Biochemist: The target is a type II toxin-antitoxin system RelE/ParE family toxin from Brevundimonas sp., and the binder is a 92-residue minibinder.

Target sequence: MRRIEWSERAADQLEAAMDWYGERNPDYADVLTDRILETLTALATRPIGRPGERDGTFEKRVLRTPYLLIFALDEDELKVLRLFHLSQDRSEWTQGMDEPQA

Starting design: SEFNKKMLKSFKELFKEVEEKLKKLAKEKGVKVSDLSFEDLEDVVDEIEEEHPDNEYLEKFAGEFYDAILRNSNVEEAIEAFKKFLEELENQ

Folding the sequences together gives this model.
Amino acid sequence: MRRIEWSERAADQLEAAMDWYGERNPDYADVLTDRILETLTALATRPIGRPGERDGTFEKRVLRTPYLLIFALDEDELKVLRLFHLSQDRSEWTQGMDEPQA
Amino acid sequence: SEFNKKMLKSFKELFKEVEEKLKKLAKEKGVKVSDLSFEDLEDVVDEIEEEHPDNEYLEKFAGEFYDAILRNSNVEEAIEAFKKFLEELENQ
Repeated sequence: MRRIEWSERAADQLEAAMDWYGERNPDYADVLTDRILETLTALATRPIGRPGERDGTFEKRVLRTPYLLIFALDEDELKVLRLFHLSQDRSEWTQGMDEPQA
Repeated sequence: SEFNKKMLKSFKELFKEVEEKLKKLAKEKGVKVSDLSFEDLEDVVDEIEEEHPDNEYLEKFAGEFYDAILRNSNVEEAIEAFKKFLEELENQ
């Protein structure tokens, strides 16, 4: 099982999502958190995702949520690079103008 | 734009399928659609996703629908919110 590491940007995106939904529907904000963590745990065990838009990245939808995980793998780690809302403009990420490590 | 027209057409067709499946499920359970749970709505959206694996707009459709679920207190409000989203999209 790989260790899960969060980029600074992905951690900020998770925090923003939790704040937004926590204000509007706190019970379902908890459901969202649980579904994201379950998906990551499964990916850390068996990394089943599709190739991402940038080389060396992968994507996985968090089922029953509006979120998409962007991640990278090495031998020992799964690094969460981004957590995007499916309606969010991803053009800076797609065009390589957004730093993967941050 | 032509992309937005195709997406809107697909969203309307998928939403009609969601509504039809919800009515069928409610009838089977002997309740109104407004009495269904969010889990029931999520199960219907899952079924739609399984039935349309090659639809290029499906991920965005499901994303908007799950967003409506997360933002609202019940199935009726989530459906109303999604209808308003479609109206906004049509008026662009």

How does the binder sit?

Structural biologist: It presents its second and third helices. The second offers E42, D43, D46 and E49 to the target's R35, R61 and R64. The third lays Y66 and L70 on a patch that includes the target's Y21, Y28 and P66, with polar contacts on either side. All structures and effects on binding here are computational judgments from predicted interfaces, with nothing measured. Each candidate is built on and compared with the incumbent, the best design so far.

Biochemist: Take G63Y, in the binder's third helix. The glycine only grazes the target's P66 and L86. What happens?

Structural biologist: It ranks lower, with no reliable binding pose. Glycine may leave room for a close approach that a tyrosine ring would obstruct.

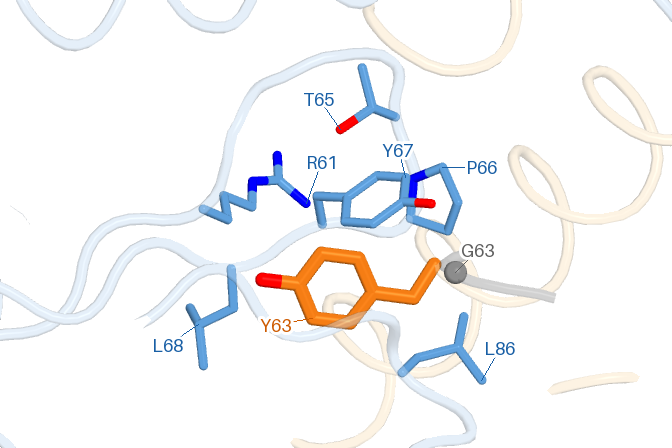
G63Y near the target's P66 and L86, with the old residue gray, the new one orange and the target's residues blue. Here and below, any dashes link polar atoms that lie close in one sampled model; a bond that most other predictions lack is treated as absent in the text.

Biochemist: What about N72D? This binder loop residue has a backbone hydrogen bond with the target's N25.

Structural biologist: That is expected to hurt, and the model cannot place the binder confidently. Aspartate keeps the same backbone, so the contact alone doesn't explain it.

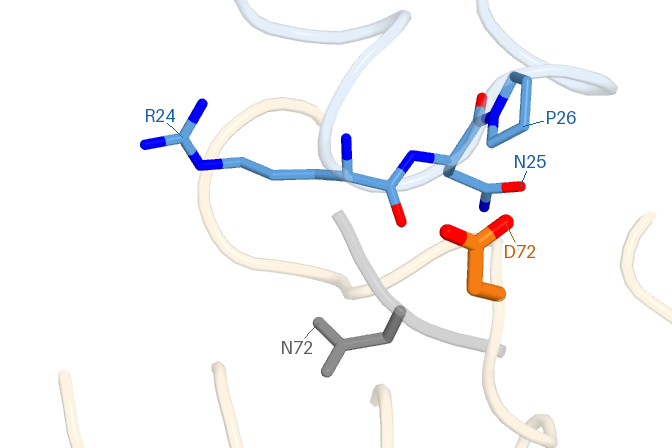
N72D, overlaid on the incumbent's pose, beside the target's R24, N25 and P26.

Biochemist: And G63K, at the glycine that skims the target's P66 and L86?

Structural biologist: It ranks lower, without a dependable pose. Since flexible lysine and aromatic tyrosine both fare poorly, I suspect a shortage of space.

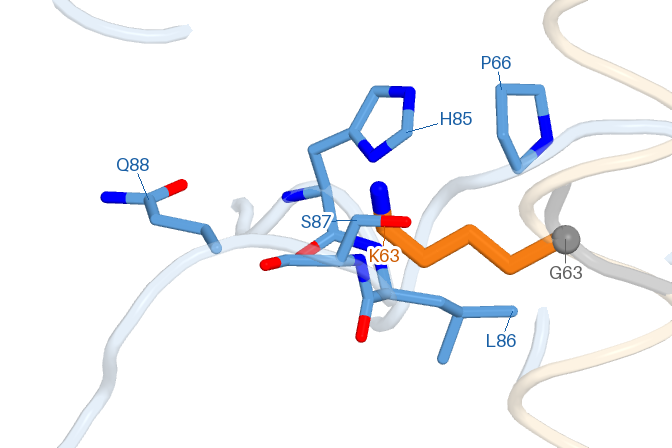
G63K, overlaid on the incumbent's pose, near the target's P66, H85 and L86.

Biochemist: In the binder's second helix, E42 forms salt bridges with the target's R35 and R64 and rests against the latter. How does E42Y do?

Structural biologist: It is predicted to destabilize the complex, and the docking becomes uncertain. Tyrosine can stack on arginine, but it lacks the negative charge that probably matters here.

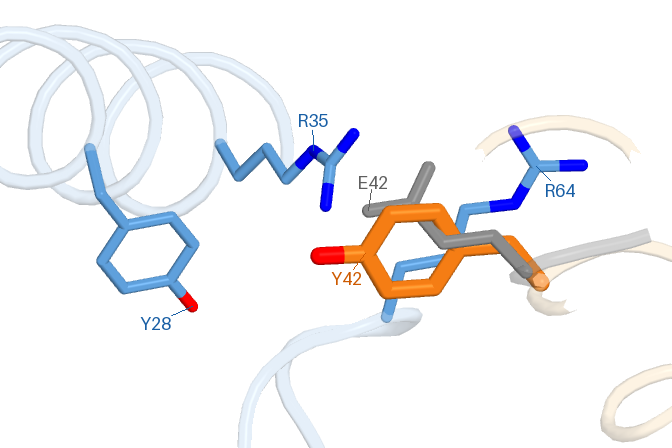
E42Y with the target's Y28, R35 and R64.

Biochemist: R71, at the end of the binder's third helix, leans on the target's W20. What does R71W do?

Structural biologist: This candidate ranks lower and has no convincing pose. Arginine can lay its flat, charged tip on an aromatic ring while staying partly in water, an arrangement that a bulky indole may not reproduce.

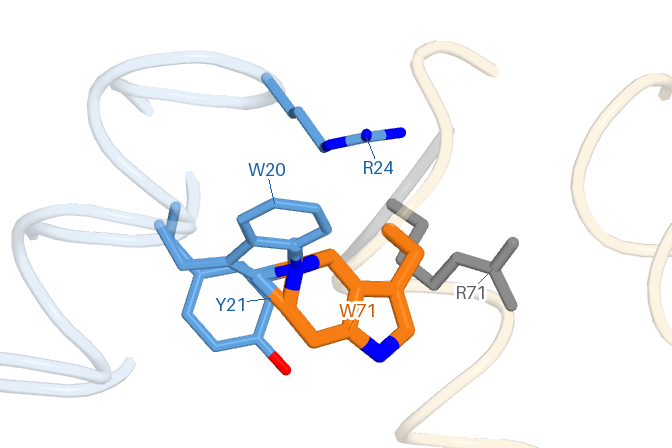
R71W beside the target's W20, Y21 and R24.

Biochemist: Y66, in the same helix, lies against the target's R64, T65 and P66. What about Y66W?

Structural biologist: It is expected to help greatly and becomes the incumbent. Tryptophan touches the same residues, and the binder's L70 now also reaches the target's T65. The broader ring probably covers this loop more fully, since both proline and arginine pack well against aromatic faces.

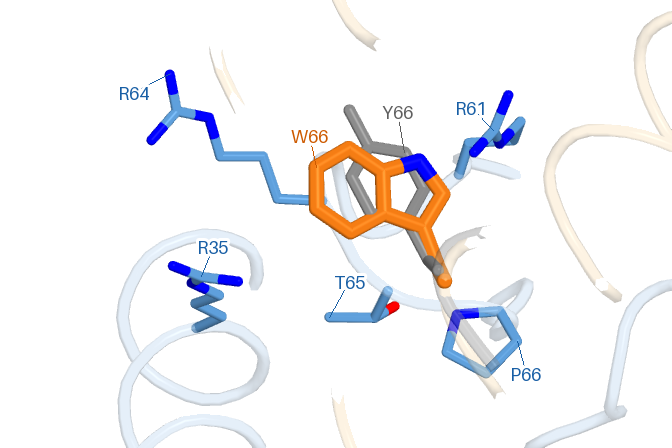
Y66W with the target's R64, T65 and P66.

Biochemist: With W66 in place, the binder's neighboring D67 touches the target's W20 and hydrogen-bonds to Y21. How does D67L fare?

Structural biologist: It ranks far lower, and no trustworthy pose emerges. Leucine is similar in size but cannot accept a hydrogen bond, so the tyrosine's hydroxyl may be left without a partner.

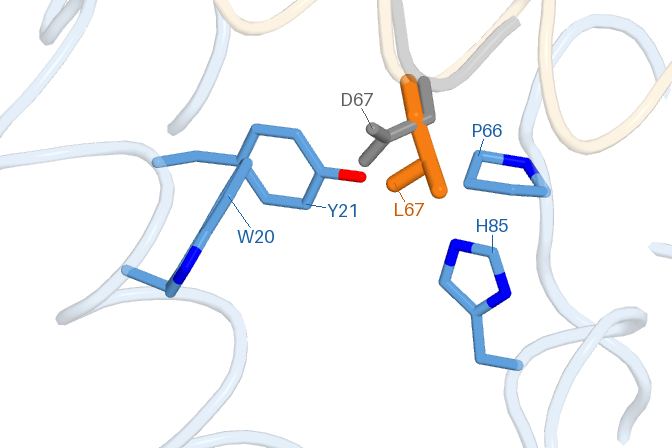
D67L, overlaid on the incumbent's pose, among the target's W20, Y21, P66 and H85.

Biochemist: The binder's R71 now contacts the target's W20, Y21 and R24. What about R71K?

Structural biologist: The replacement is expected to hurt. Lysine still meets W20 and Y21 but loses R24. Positive charge alone seems insufficient, and the tryptophan result suggests that a flat surface alone is too. Arginine offers both.

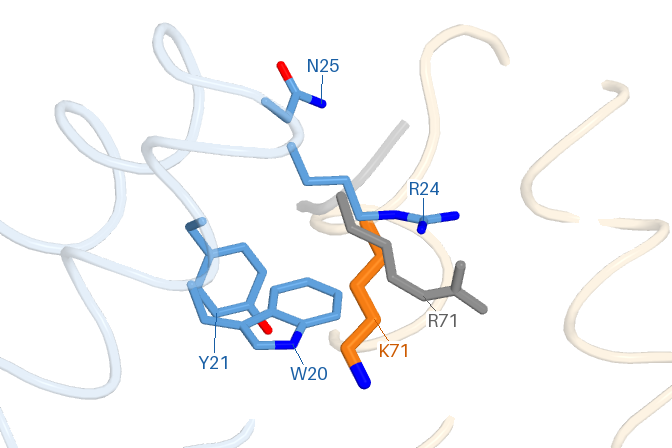
R71K near the target's W20, Y21 and R24.

Biochemist: L70, in the binder's third helix, nestles against the target's Y21, Y28, T65 and P66. What comes of L70F?

Structural biologist: It is predicted to stabilize the complex, so it is carried forward. Phenylalanine keeps those partners, extends to V31, L32 and R64, and makes a backbone hydrogen bond with N25. The binder's D67 also packs against the target's Y21, while R71 lets go of the target's W20. The ring likely fills a hydrophobic pocket that leucine only partly occupied.

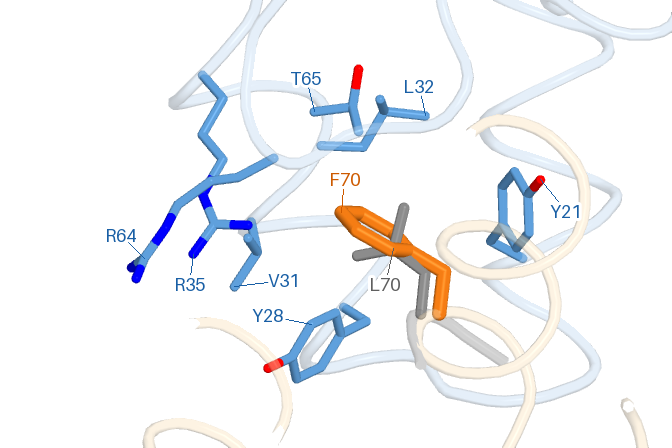
L70F among the target's Y21, Y28, V31 and L32.

Biochemist: E49, in the binder's second helix, makes a salt bridge with the target's R61. And E49L?

Structural biologist: That ranks much lower. Leucine still touches R61 but cannot pair with its charge. The binder's D67 gains a hydrogen bond to the target's H85, but E64 loses its bond to the target's S87, and D46 and F70 stop packing against the target's R64. The salt bridge may help hold the whole binder in register.

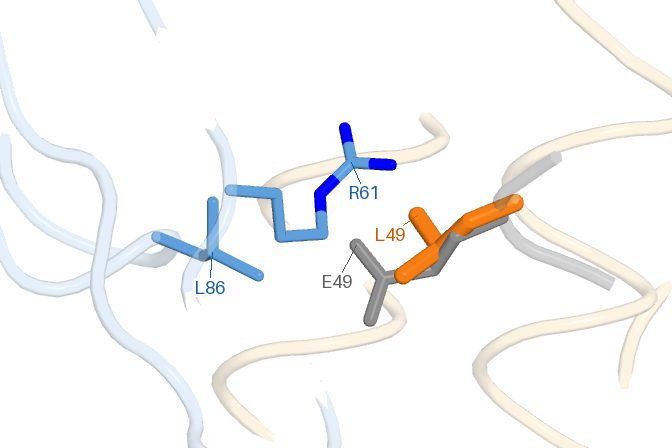
E49L near the target's R61 and L86, with the old binder overlaid on the new pose.

Biochemist: Consider W66Q+R71W. The binder's W66 covers the target's R64, T65 and P66, while R71 rests on the target's Y21 and R24.

Structural biologist: Together they are expected to hurt badly, and the binder's placement is unresolved. Glutamine gives up the aromatic face, and R71W already ranked lower in the starting design. Either could contribute, and this pair doesn't separate them.

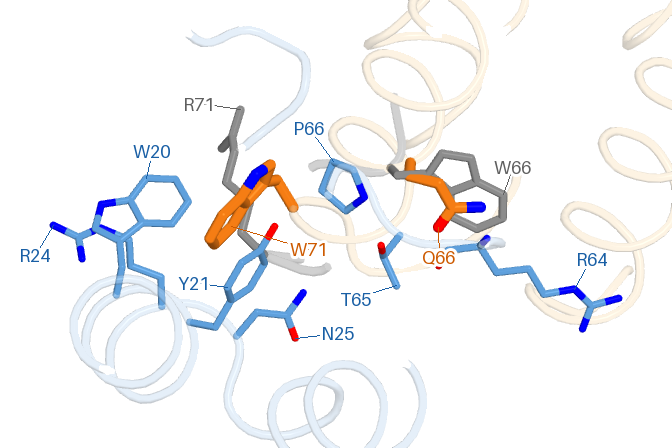
W66Q+R71W with the target's W20, Y21, R24, R64, T65 and P66.

Biochemist: What about L14M+A62S? L14, in the binder's first helix, has no lasting contact with the target, and A62, in the third, just brushes the target's R61.

Structural biologist: The pair ranks higher and becomes the incumbent. M14 still makes no consistent contact, and S62 only brushes R61. The contacts don't explain the gain, and neither replacement can be credited alone.

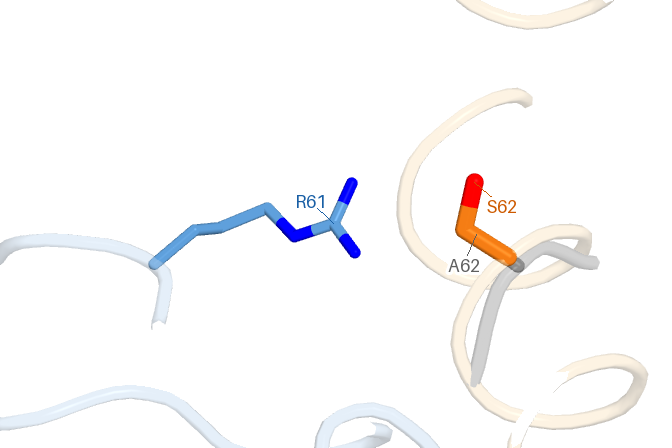
A62S beside the target's R61.

Biochemist: E64, in the binder's third helix, both touches and hydrogen-bonds to the target's S87. How does E64L do?

Structural biologist: The prediction is that it destabilizes the complex. Leucine stays against S87, and the binder's K60 now touches it too, but the hydrogen bond is gone. That serine seems to prefer a polar partner.

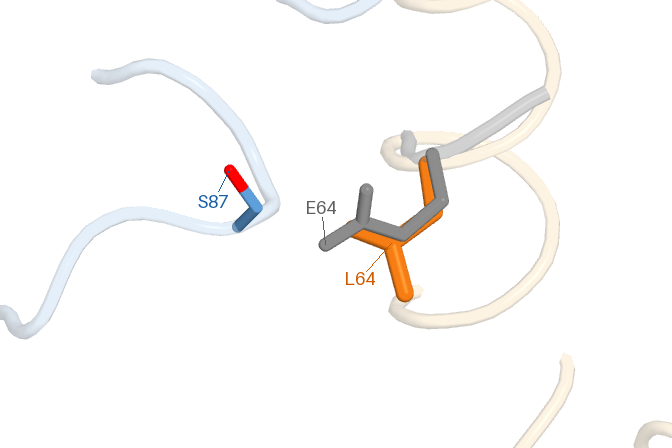
E64L beside the target's S87.

Biochemist: And E64A+I69A? The binder's E64 has that bond to the target's S87, and I69, further along the helix, sits against the target's Y28.

Structural biologist: This candidate ranks far lower, with no credible pose. Alanines would remove both a hydrogen-bond acceptor and hydrophobic bulk, though I can't apportion the effect between them.

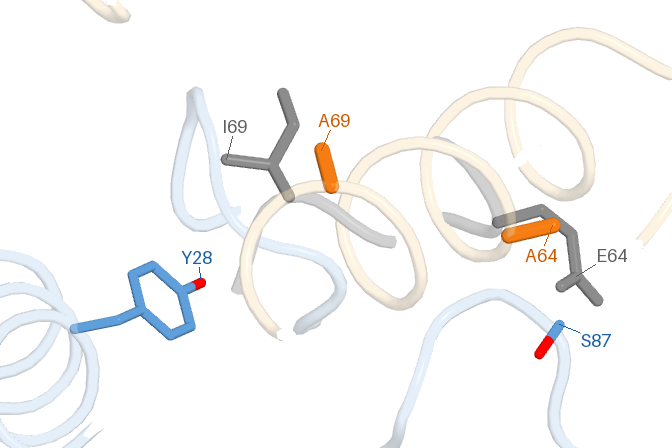
E64A+I69A with the target's Y28 and S87.

Biochemist: Now F3K+N74S. F3 is in the binder's first helix and N74 is in a loop, and neither consistently touches the target.

Structural biologist: It ranks about level, so the incumbent stays. Neither new residue engages the target, which probably explains the indifference. The backbone hydrogen bond between the binder's F70 and the target's N25 disappears, at no apparent cost.

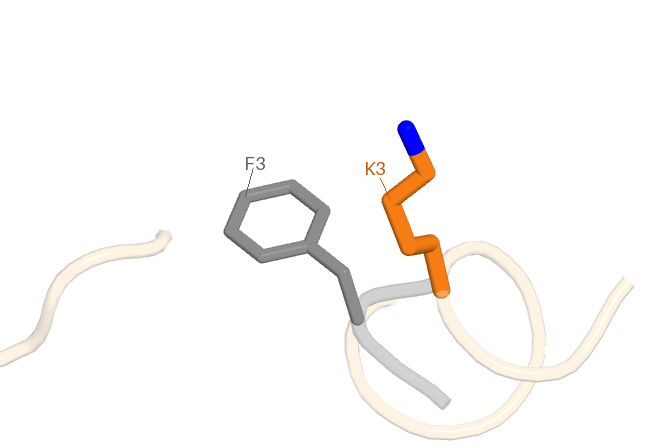
F3K, with no target residue close enough to be drawn.

Biochemist: What about N74S alone, at that loop position off the interface?

Structural biologist: It is expected to make little difference and isn't kept. Serine makes no regular contact, and the same F70 backbone bond drops out. Comparing the two candidates suggests that F3K is roughly neutral too.

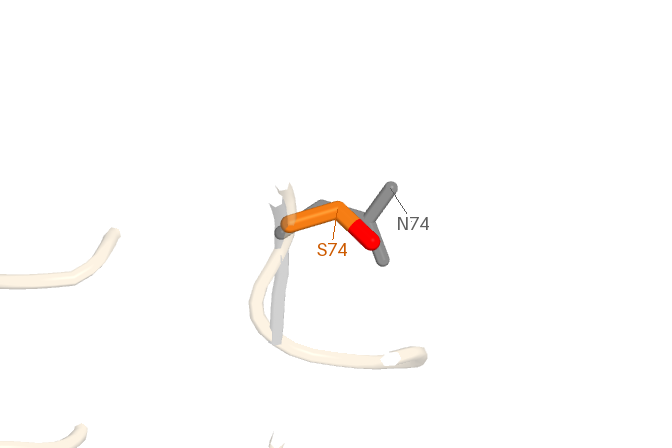
N74S, with no target residue within drawing range.

Biochemist: Take D67Y+F70P. The binder's D67 hydrogen-bonds to the target's Y21 and touches H85. F70 occupies the pocket lined by the target's Y21, Y28, L32 and R64 through P66, with its backbone bonded to N25.

Structural biologist: They are predicted to destabilize the complex severely, leaving the pose in doubt. Proline would vacate much of the pocket and could distort the helix, while tyrosine replaces a compact acid with a large ring. Both are plausible causes, and neither is isolated.

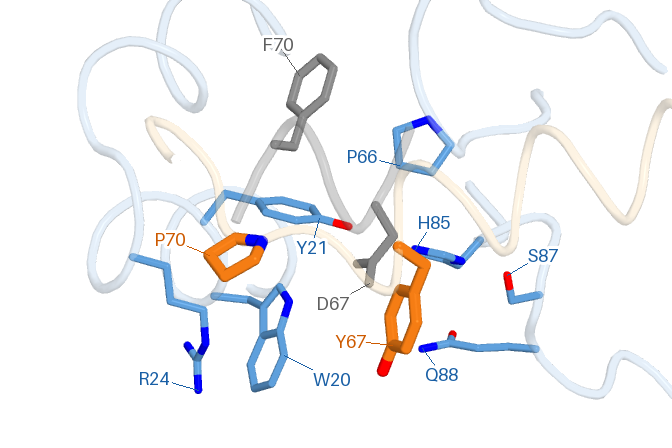
D67Y+F70P, overlaid on the incumbent's pose, near the target's W20, Y21, P66 and H85.

Biochemist: P53 lies in the loop between the binder's second and third helices, with no persistent target contact. What does P53S do?

Structural biologist: The ranking is essentially unchanged, and the incumbent remains. Serine also stays off the interface. The binder's E42 gains packing against the target's R64, with no evident benefit.

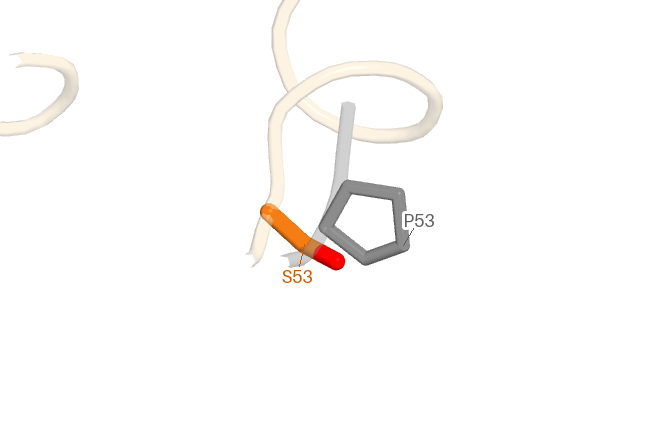
P53S, with no target residue near enough to show.

Biochemist: Which design comes out best overall?

Structural biologist: The one carrying L14M+A62S+Y66W+L70F. It ranks far higher than the start, and its interface is confidently predicted.

Final design: SEFNKKMLKSFKEMFKEVEEKLKKLAKEKGVKVSDLSFEDLEDVVDEIEEEHPDNEYLEKFSGEFWDAIFRNSNVEEAIEAFKKFLEELENQ

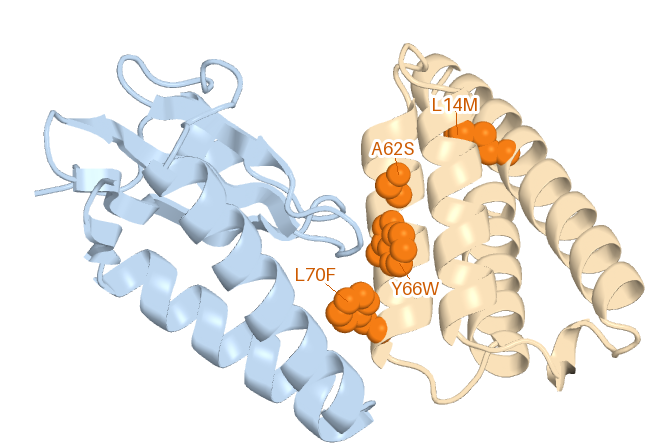
The final complex, with the target pale blue, the binder pale orange and the side chains that differ from the start as orange spheres.

Biochemist: So what does this target want from a binder?

Structural biologist: The predictions favor an aromatic center with a polar, largely acidic rim. At the center, they prefer tryptophan at binder position 66, over the target's R64 to P66 loop, and phenylalanine at 70, in the pocket by the target's Y21, Y28 and L32. The binder's F38 and I69 add packing on the target's Y28, though neither is varied alone.

Around that center, they favor glutamates at 42, facing the target's R35 and R64, and at 49, facing R61. The binder's D43, D46 and E59 supply further modelled salt bridges, untested by replacement. The binder's E64 and D67 suit the hydroxyls of the target's S87 and Y21, and arginine is preferred at 71, against the target's Y21 and R24. M14 and S62 are favored as a pair, for unclear reasons, while the replacements at 3, 53 and 74 look neutral.

The predictions argue against large side chains at binder position 63, aspartate at 72, lysine or tryptophan at 71, and trading the acids at 42, 49, 64 or 67 for hydrophobic residues. Extra bulk is expected to help where it enlarges the packing already present at 66 and 70.